# Side-chain swaps in a nanobody against a DUF5615 protein

The starting nanobody covers a patch of helix, strand and loop on a DUF5615 domain-containing protein from Thermoprotei, where hydrophobic side chains lie among polar groups. Every structure and binding verdict here comes from computation, with no experiment behind it.

Target: MHRVRLVFDIPCIGFARRYKRVLEAKGIEVIIPSDGVARHDLSLHAYAVSRNAIVVTTDKRFPDPKIVLPMYTKEGKKPKYEKWHTALMKELRRLRAGFNATDKSDPFHY

Starting nanobody: DVQLQESGGGLVQAGGSLRLSCAASGSINGFYDMGWWRQAPGKEREFVARILAGFGTKLADSVKGRFTISIDSAENTLALQMNRLKPEDTAVYYCFASSSRKYWGQGTQVTVSS

Predicted starting complex, target first:
Amino acid sequence: MHRVRLVFDIPCIGFARRYKRVLEAKGIEVIIPSDGVARHDLSLHAYAVSRNAIVVTTDKRFPDPKIVLPMYTKEGKKPKYEKWHTALMKELRRLRAGFNATDKSDPFHY
Amino acid sequence: DVQLQESGGGLVQAGGSLRLSCAASGSINGFYDMGWWRQAPGKEREFVARILAGFGTKLADSVKGRFTISIDSAENTLALQMNRLKPEDTAVYYCFASSSRKYWGQGTQVTVSS
Repeated sequence: MHRVRLVFDIPCIGFARRYKRVLEAKGIEVIIPSDGVARHDLSLHAYAVSRNAIVVTTDKRFPDPKIVLPMYTKEGKKPKYEKWHTALMKELRRLRAGFNATDKSDPFHY
Repeated sequence: DVQLQESGGGLVQAGGSLRLSCAASGSINGFYDMGWWRQAPGKEREFVARILAGFGTKLADSVKGRFTISIDSAENTLALQMNRLKPEDTAVYYCFASSSRKYWGQGTQVTVSS
């Protein structure tokens, strides 16, 4: 199974540092970019592309491909890191399932 | 909407090499999943190779060690390098890319003669 590489946007860096060992134990490479790289969306996206990594962010408008973690709970509070961990693992499971799936979509049906 | 266009197909002798390219109308770096599928006459379309953002590459067992998939950022293309080709590799090869939607190219014919 190929390791997955994640690059963390500024709002997610605290989570990345706290959960680094937990994520690495699950085969996830955690990349925390320098402030200079992370400051602008296009710089962070290009950095992630160059490392064959996917960006983890709270910004739904960040360029694809990305994983978006919820900025707020239904109650309007910041989610605890345990909830972000759960959300991240759900998204990685979904992407990994797509990676292993056979897709027989007909080219003529775009 | 994204358009995908394959090129580089043709006739080659067994043991030879071919390089396929897939050009995208948008940035090649904006997809979660990119790859190649193929369809031989009378057969179902089958997986060949893919790159999944963050996860890396995957190759079908039948082509592992012979084919290499890569992104050429300078050309804005997805490439498939095919070495040590066999008659069994004869097929129409389709480029695939996925973002919010799935996109397929029109296909390019690869024919490997004995």

Numbering is sequential along each chain, not by an antibody scheme. Swaps are always in the binder, and each mutant is built on and compared with the running best, initially the starting nanobody.

## 1. N29->A/G56->M

Q: Does N29->A/G56->M give better predicted affinity than the running best has?

A: No, far poorer. Binder N29 in CDR1 rests on target V49, while G56 in CDR2 only grazes target N52 and F99. The mutant has no reliable modelled pose. Alanine trims one contact and methionine adds bulk where there was no side chain, so either could be responsible.

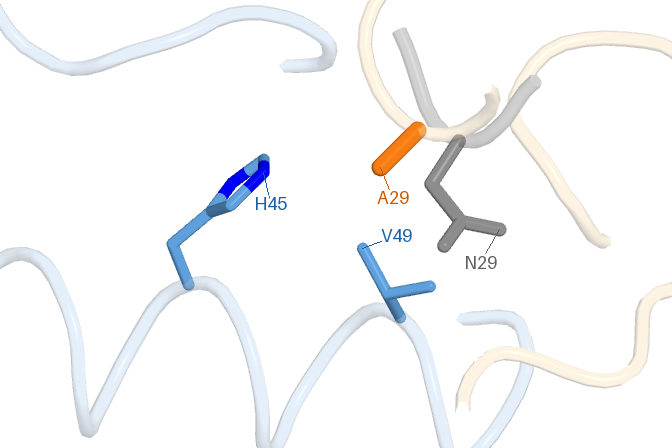
N29->A beside target H45 and V49, with the old side chain gray, the new one orange and target residues blue. These views use one predicted model apiece and draw its polar contacts as dashes; the text counts only contacts that most of the models share.

## 2. Y32->F/R50->F

Q: Is Y32->F/R50->F predicted to bind better or worse than the running best?

A: Worse. In CDR1, Y32 lies against target I54, D64, P65 and K66, hydrogen-bonding to D64 and the K66 backbone. Phenylalanine loses those bonds and trades target I54 for L95. In CDR2, F50 leans on target F99 but gives up arginine's bond to the target G98 backbone. The cost cannot be assigned to either swap.

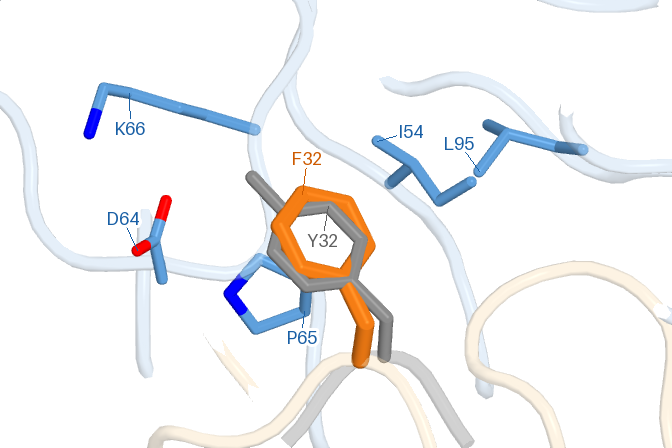
Y32->F with target I54, D64, P65, K66 and L95.

## 3. F55->I

Q: What is the predicted binding consequence of F55->I?

A: Decline, and a steep one. F55 in CDR2 nestles against target V4, L95 and R96; with isoleucine, no dependable pose emerges. Both residues are hydrophobic, so the ring's reach and flat shape probably matter.

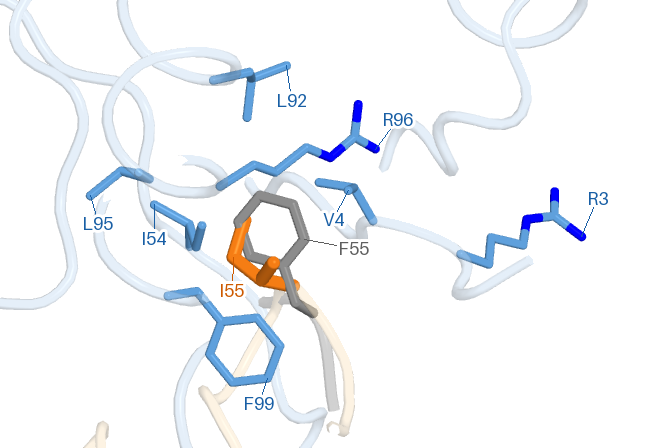
F55->I among target residues including V4, L95, R96 and F99.

## 4. G30->M/R50->L

Q: What is the predicted effect of G30->M/R50->L on binding?

A: Strongly negative. G30 in CDR1 brushes target D64 and P65, and R50 bonds to the target G98 backbone. Leucine's side chain cannot donate that bond, but the mutant's placement is too uncertain to show which swap does the harm.

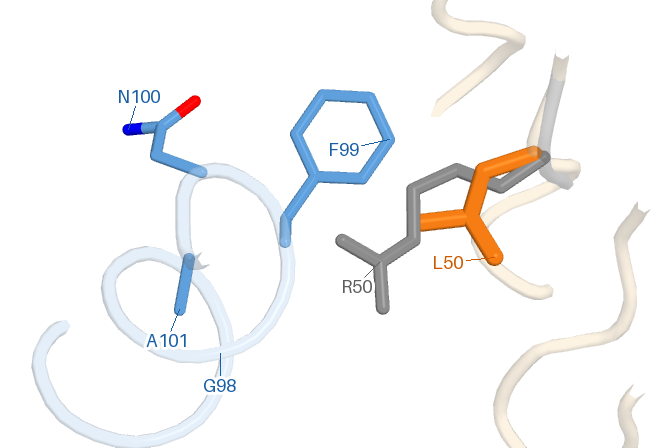
R50->L laid onto the earlier design's pose, near target G98, F99, N100 and A101.

## 5. D33->T

Q: D33->T would impair predicted recognition of the target. True?

A: Not true; predicted recognition improves, and this becomes the running best. Neither residue at this CDR1 position holds a steady target contact. Elsewhere, binder K102 gains contact with target D106, and R50 loses its bond to target G98. Removing a negative charge may ease the approach of acidic target D106, though direct contacts do not explain the gain.

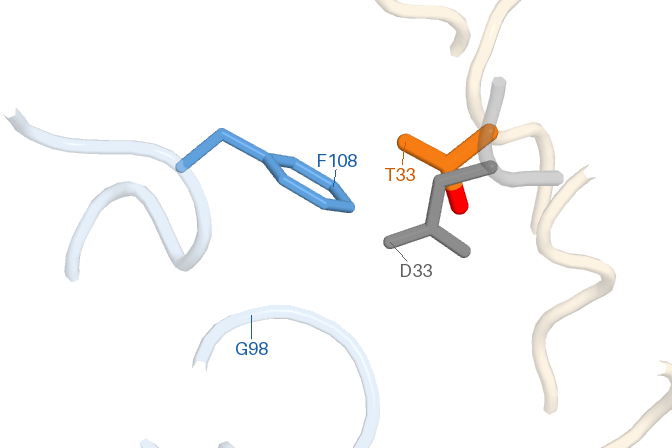
D33->T with target G98 and F108.

## 6. A53->I/K58->R

Q: Which way does predicted affinity move with A53->I/K58->R?

A: Sharply downward. In CDR2, isoleucine keeps alanine's contact with target P65 and adds target I54. Arginine hydrogen-bonds to target N100, which lysine only skims. The binder's N29 backbone also bonds to target H45, while K102 leaves target D106. These mostly added contacts do not account for the drop.

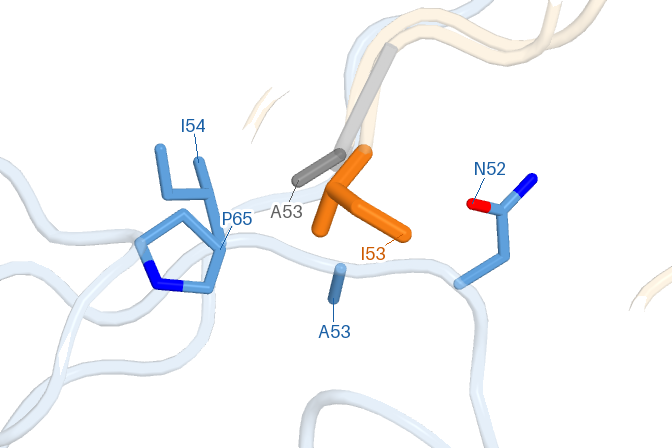
A53->I with target N52, A53, I54 and P65.

## 7. G56->L

Q: Does G56->L give better predicted affinity than the running best has?

A: No, far poorer. G56 makes no lasting target contact, yet leucine leaves the binder without a credible pose. CDR2 may need glycine's small size or backbone freedom here, which would also fit the methionine in mutant 1.

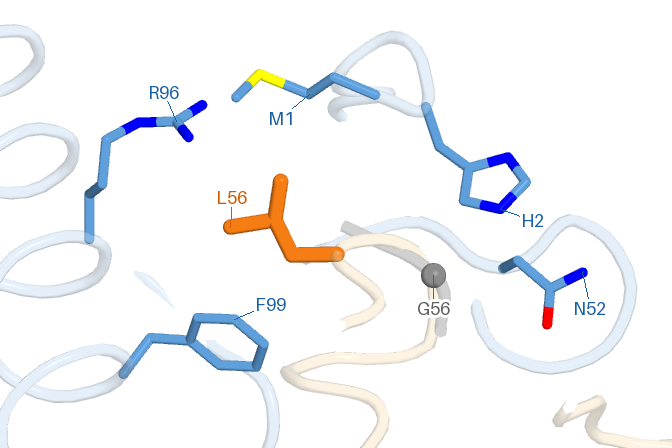
G56->L near target H2, N52, R96 and F99.

## 8. G54->Y

Q: Is G54->Y predicted to bind better or worse than the running best?

A: Much worse. G54 in CDR2 forms a backbone-to-backbone hydrogen bond with R5, on a target strand. With tyrosine, no trustworthy pose is found. So close an approach probably leaves little room for a ring.

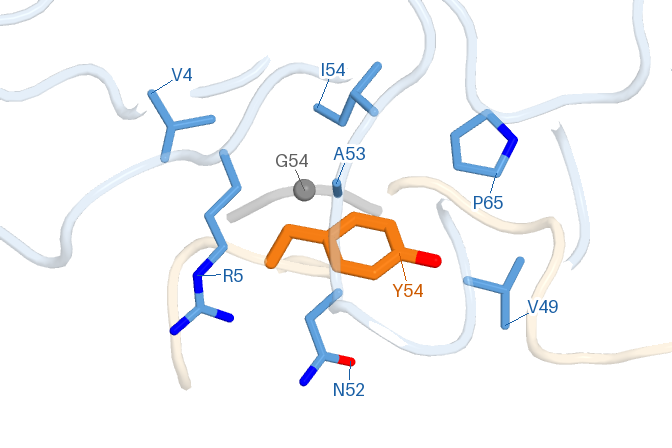
G54->Y among target residues including V4, R5, N52 and I54.

## 9. G54->R

Q: What is the predicted binding consequence of G54->R?

A: Decline, again severe and without a reliable pose. Arginine is flexible and charged, yet fares like tyrosine. Their shared problem is plausibly bulk where the binder backbone meets target R5, or the loss of a conformation that glycine allows.

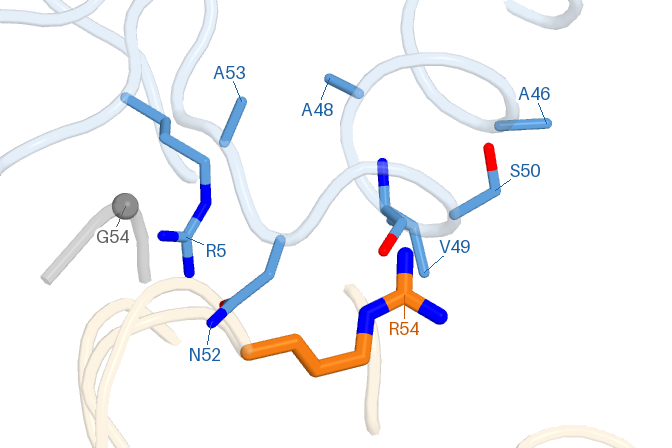
G54->R laid onto the earlier design's pose, near target R5, V49, N52 and A53.

## 10. Y32->L/F96->S

Q: What is the predicted effect of Y32->L/F96->S on binding?

A: Positive, and both swaps enter the running best. Leucine gives up tyrosine's bonds to target D64 and K66, keeps target P65 and L95, and adds target F108, a hydrophobic setting that suits it. In CDR3, S96 touches target H109, where F96 had no steady partner.

Binder W37 also meets target H109, S98 bonds to the target F108 backbone, and R50 forms a salt bridge with target D106 as K102 leaves it. The smaller side chains may let the target's C-terminal loop settle closer, though neither swap is tested alone.

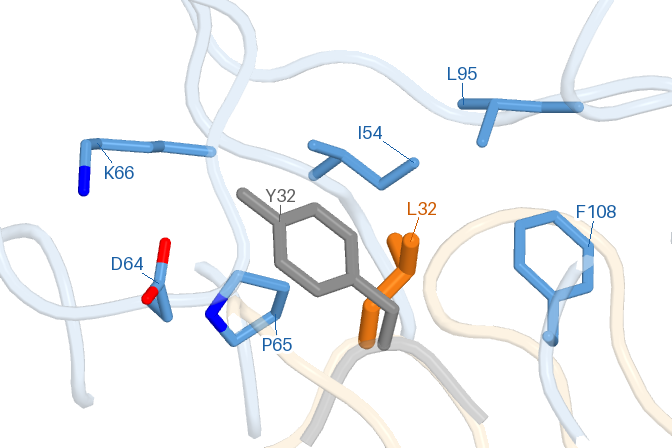
Y32->L with target D64, P65, K66, L95 and F108.

## 11. S100->T

Q: S100->T would impair predicted recognition of the target. True?

A: Not true; predicted recognition stays about steady, and serine remains. Both residues at this CDR3 position merely graze target D64, so the extra methyl group probably has little to act on. Binder F55 picks up target I54 without evident benefit.

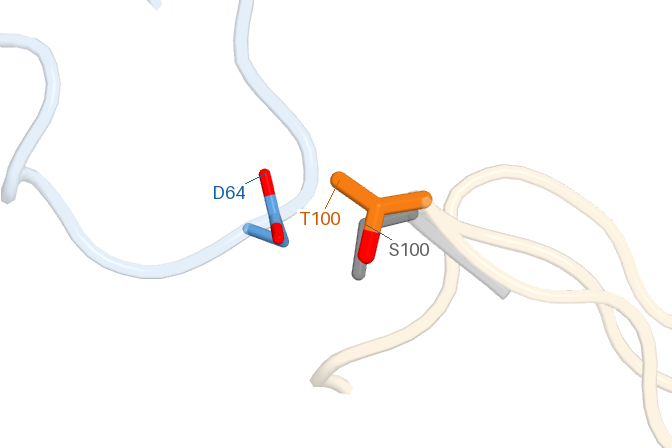
S100->T beside target D64.

## 12. R50->Y/S96->E

Q: Which way does predicted affinity move with R50->Y/S96->E?

A: Far downward, with no convincing pose. R50 now lies on target F99, bonds to the backbone of target F99 and A101, and pairs with target D106. Tyrosine cannot supply that salt bridge. Glutamate puts length and charge where S96 fits against target H109. Either change could disturb this region.

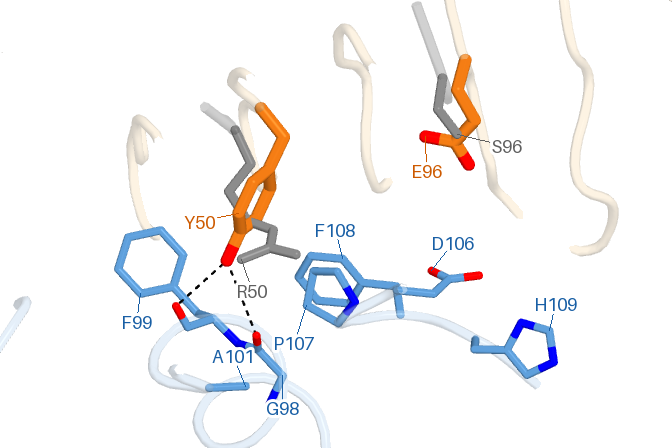
R50->Y/S96->E with target residues including F99, A101, D106 and H109.

## 13. G30->R/L52->F

Q: Does G30->R/L52->F give better predicted affinity than the running best has?

A: Yes, better, and the pair joins the running best. Where glycine hardly reaches the target, R30 lies against target H45 and P63. In CDR2, F52 keeps leucine's contacts with target L95, F99 and F108 and adds target G98, although binder W37 loses its packing against target Y110. Broader coverage may explain the gain, but the swaps' shares are unknown.

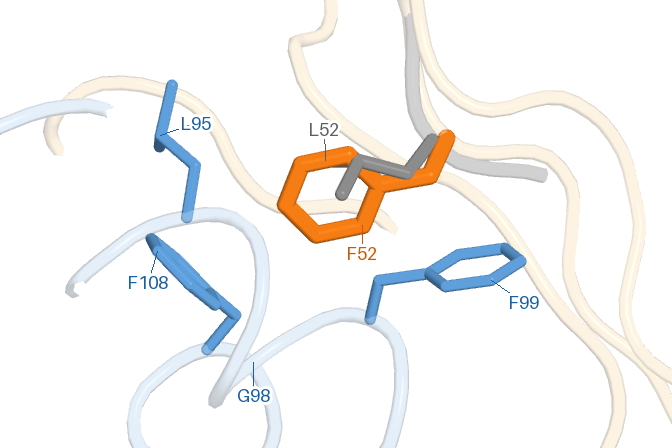
L52->F with target L95, G98, F99 and F108.

## 14. L32->P

Q: Is L32->P predicted to bind better or worse than the running best?

A: Much worse. Proline keeps target P65 and F108 but misses target L95, and the pose shifts. Binder R30 comes off target P63 and R50 stops packing on target F99, while F52 and F55 gain target P107 and I54, respectively. Proline's short reach and constrained backbone probably unsettle CDR1.

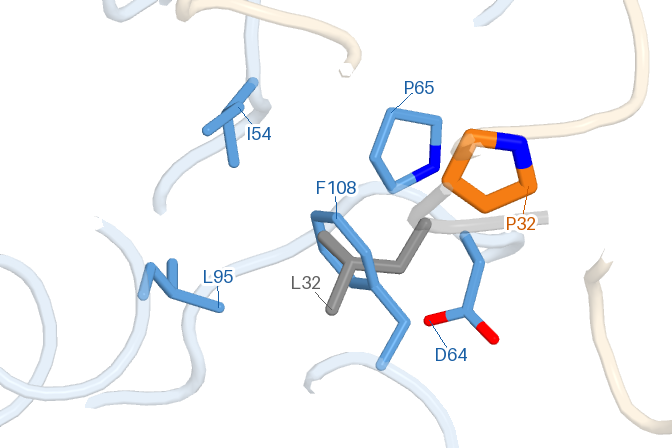
L32->P with target residues including P65, L95 and F108.

## 15. R50->D/K58->Q

Q: What is the predicted binding consequence of R50->D/K58->Q?

A: Decline, a large one, and the pose is uncertain. Aspartate replaces the positive partner of target D106 with a like charge. Glutamine shortens and neutralizes K58, which runs along target F99, N100 and T102. Repulsion is a plausible cause, but neither swap is isolated.

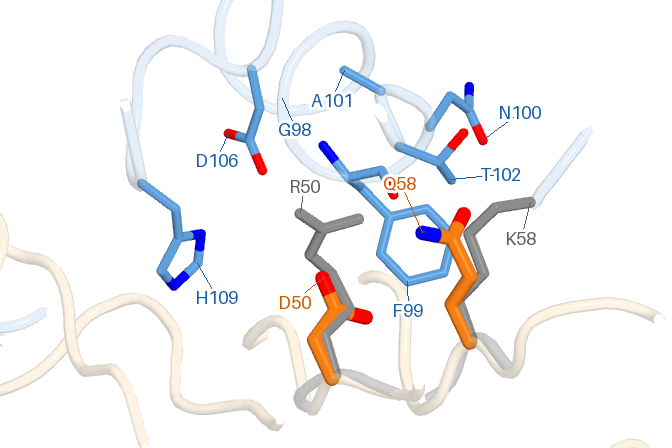
R50->D/K58->Q laid onto the earlier design's pose, near target F99, N100, T102 and D106.

## 16. N29->S/F52->L

Q: What is the predicted effect of N29->S/F52->L on binding?

A: Roughly neutral, so the running best stands. S29 keeps target V49 and hydrogen-bonds to target H45. L52 holds target F99 and F108 but lets go of target L95 and G98, while binder S96 gains a bond to target H109. The polar gains may offset the lost packing, or both swaps may matter little.

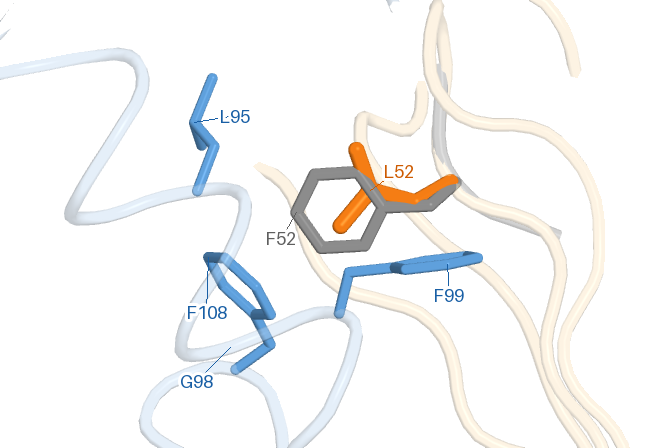
F52->L with target L95, G98, F99 and F108.

## 17. N29->L

Q: N29->L would impair predicted recognition of the target. True?

A: True, predicted recognition is badly impaired. Leucine loses asparagine's contact with target V49, though its backbone bonds to target H45. Packing also disappears between binder L32 and target L95, binder F47 and target T102, and binder R50 and target F99. Binder K58 gains a bond to the target F99 backbone. Such scattered changes suggest that leucine disturbs how the whole binder sits.

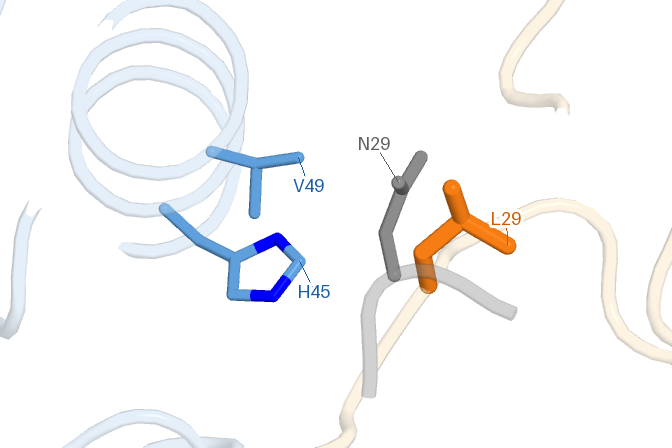
N29->L beside target H45 and V49.

## 18. F31->Y/F52->V

Q: Which way does predicted affinity move with F31->Y/F52->V?

A: Downward. In CDR1, either ring at position 31 only brushes target P65. V52 retains target F99 and F108 but loses target L95 and G98. Binder K58 leaves target N100, and R50 bonds to the target G98 backbone. Leucine loses the same contacts in mutant 16 without a net cost, so those losses alone do not explain the drop; valine's shape or the new hydroxyl may contribute.

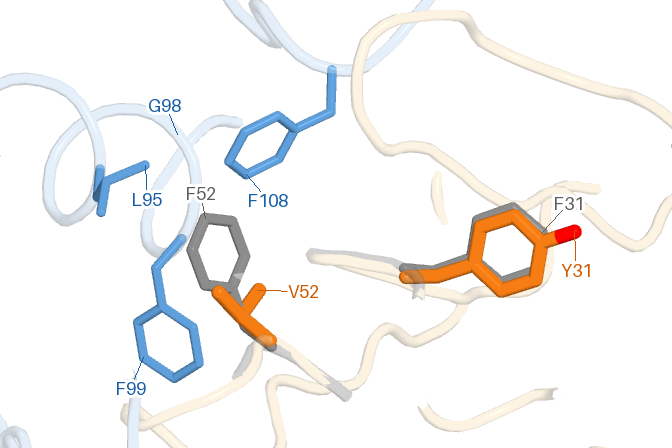
F52->V and F31->Y, with target L95, G98, F99 and F108.

## What this target wants from a binder

The best design overall is mutant 13, carrying G30->R/Y32->L/D33->T/L52->F/F96->S. It is predicted to bind far better than the starting nanobody, with a confidently modelled interface.

Final nanobody: DVQLQESGGGLVQAGGSLRLSCAASGSINRFLTMGWWRQAPGKEREFVARIFAGFGTKLADSVKGRFTISIDSAENTLALQMNRLKPEDTAVYYCSASSSRKYWGQGTQVTVSS

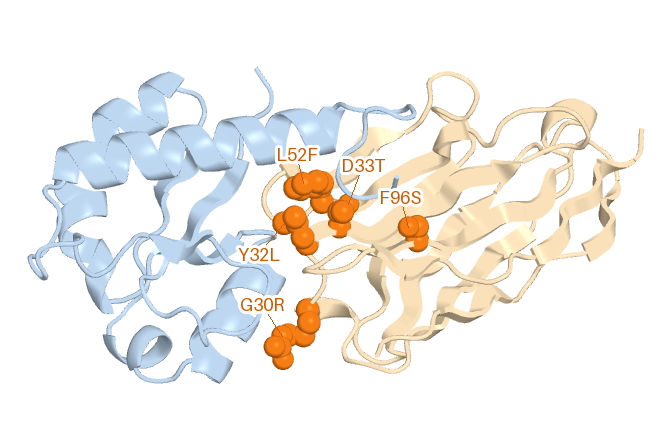
The whole final complex, with the target pale blue, the binder pale orange and side chains that differ from the start as orange spheres.

The predictions favor hydrophobic cover for target L95, F99 and F108: leucine at binder position 32, an aromatic ring at 55, and phenylalanine at 52, where leucine is also tolerated alongside S29. They favor glycine at binder 54, whose backbone pairs with target R5, and at 56.

Along the target's C-terminal loop, they favor binder R50 facing target D106, with K58 nearby. Every mutant replacing R50 is predicted to bind worse, although each carries a second swap. Small, uncharged T33 and S96 suit target F108 and H109, a stretch also held by binder W37, S98, K102 and W104. On the CDR1 side, the preference is for asparagine or serine at binder 29 against target V49, with R30 reaching target H45 and P63.

The predictions argue against bulk at binder 54 or 56, isoleucine at 55, proline at 32 and leucine at 29. Acidic residues facing the target's C-terminal loop also look unfavorable, though only the swap at binder 33 tests this alone.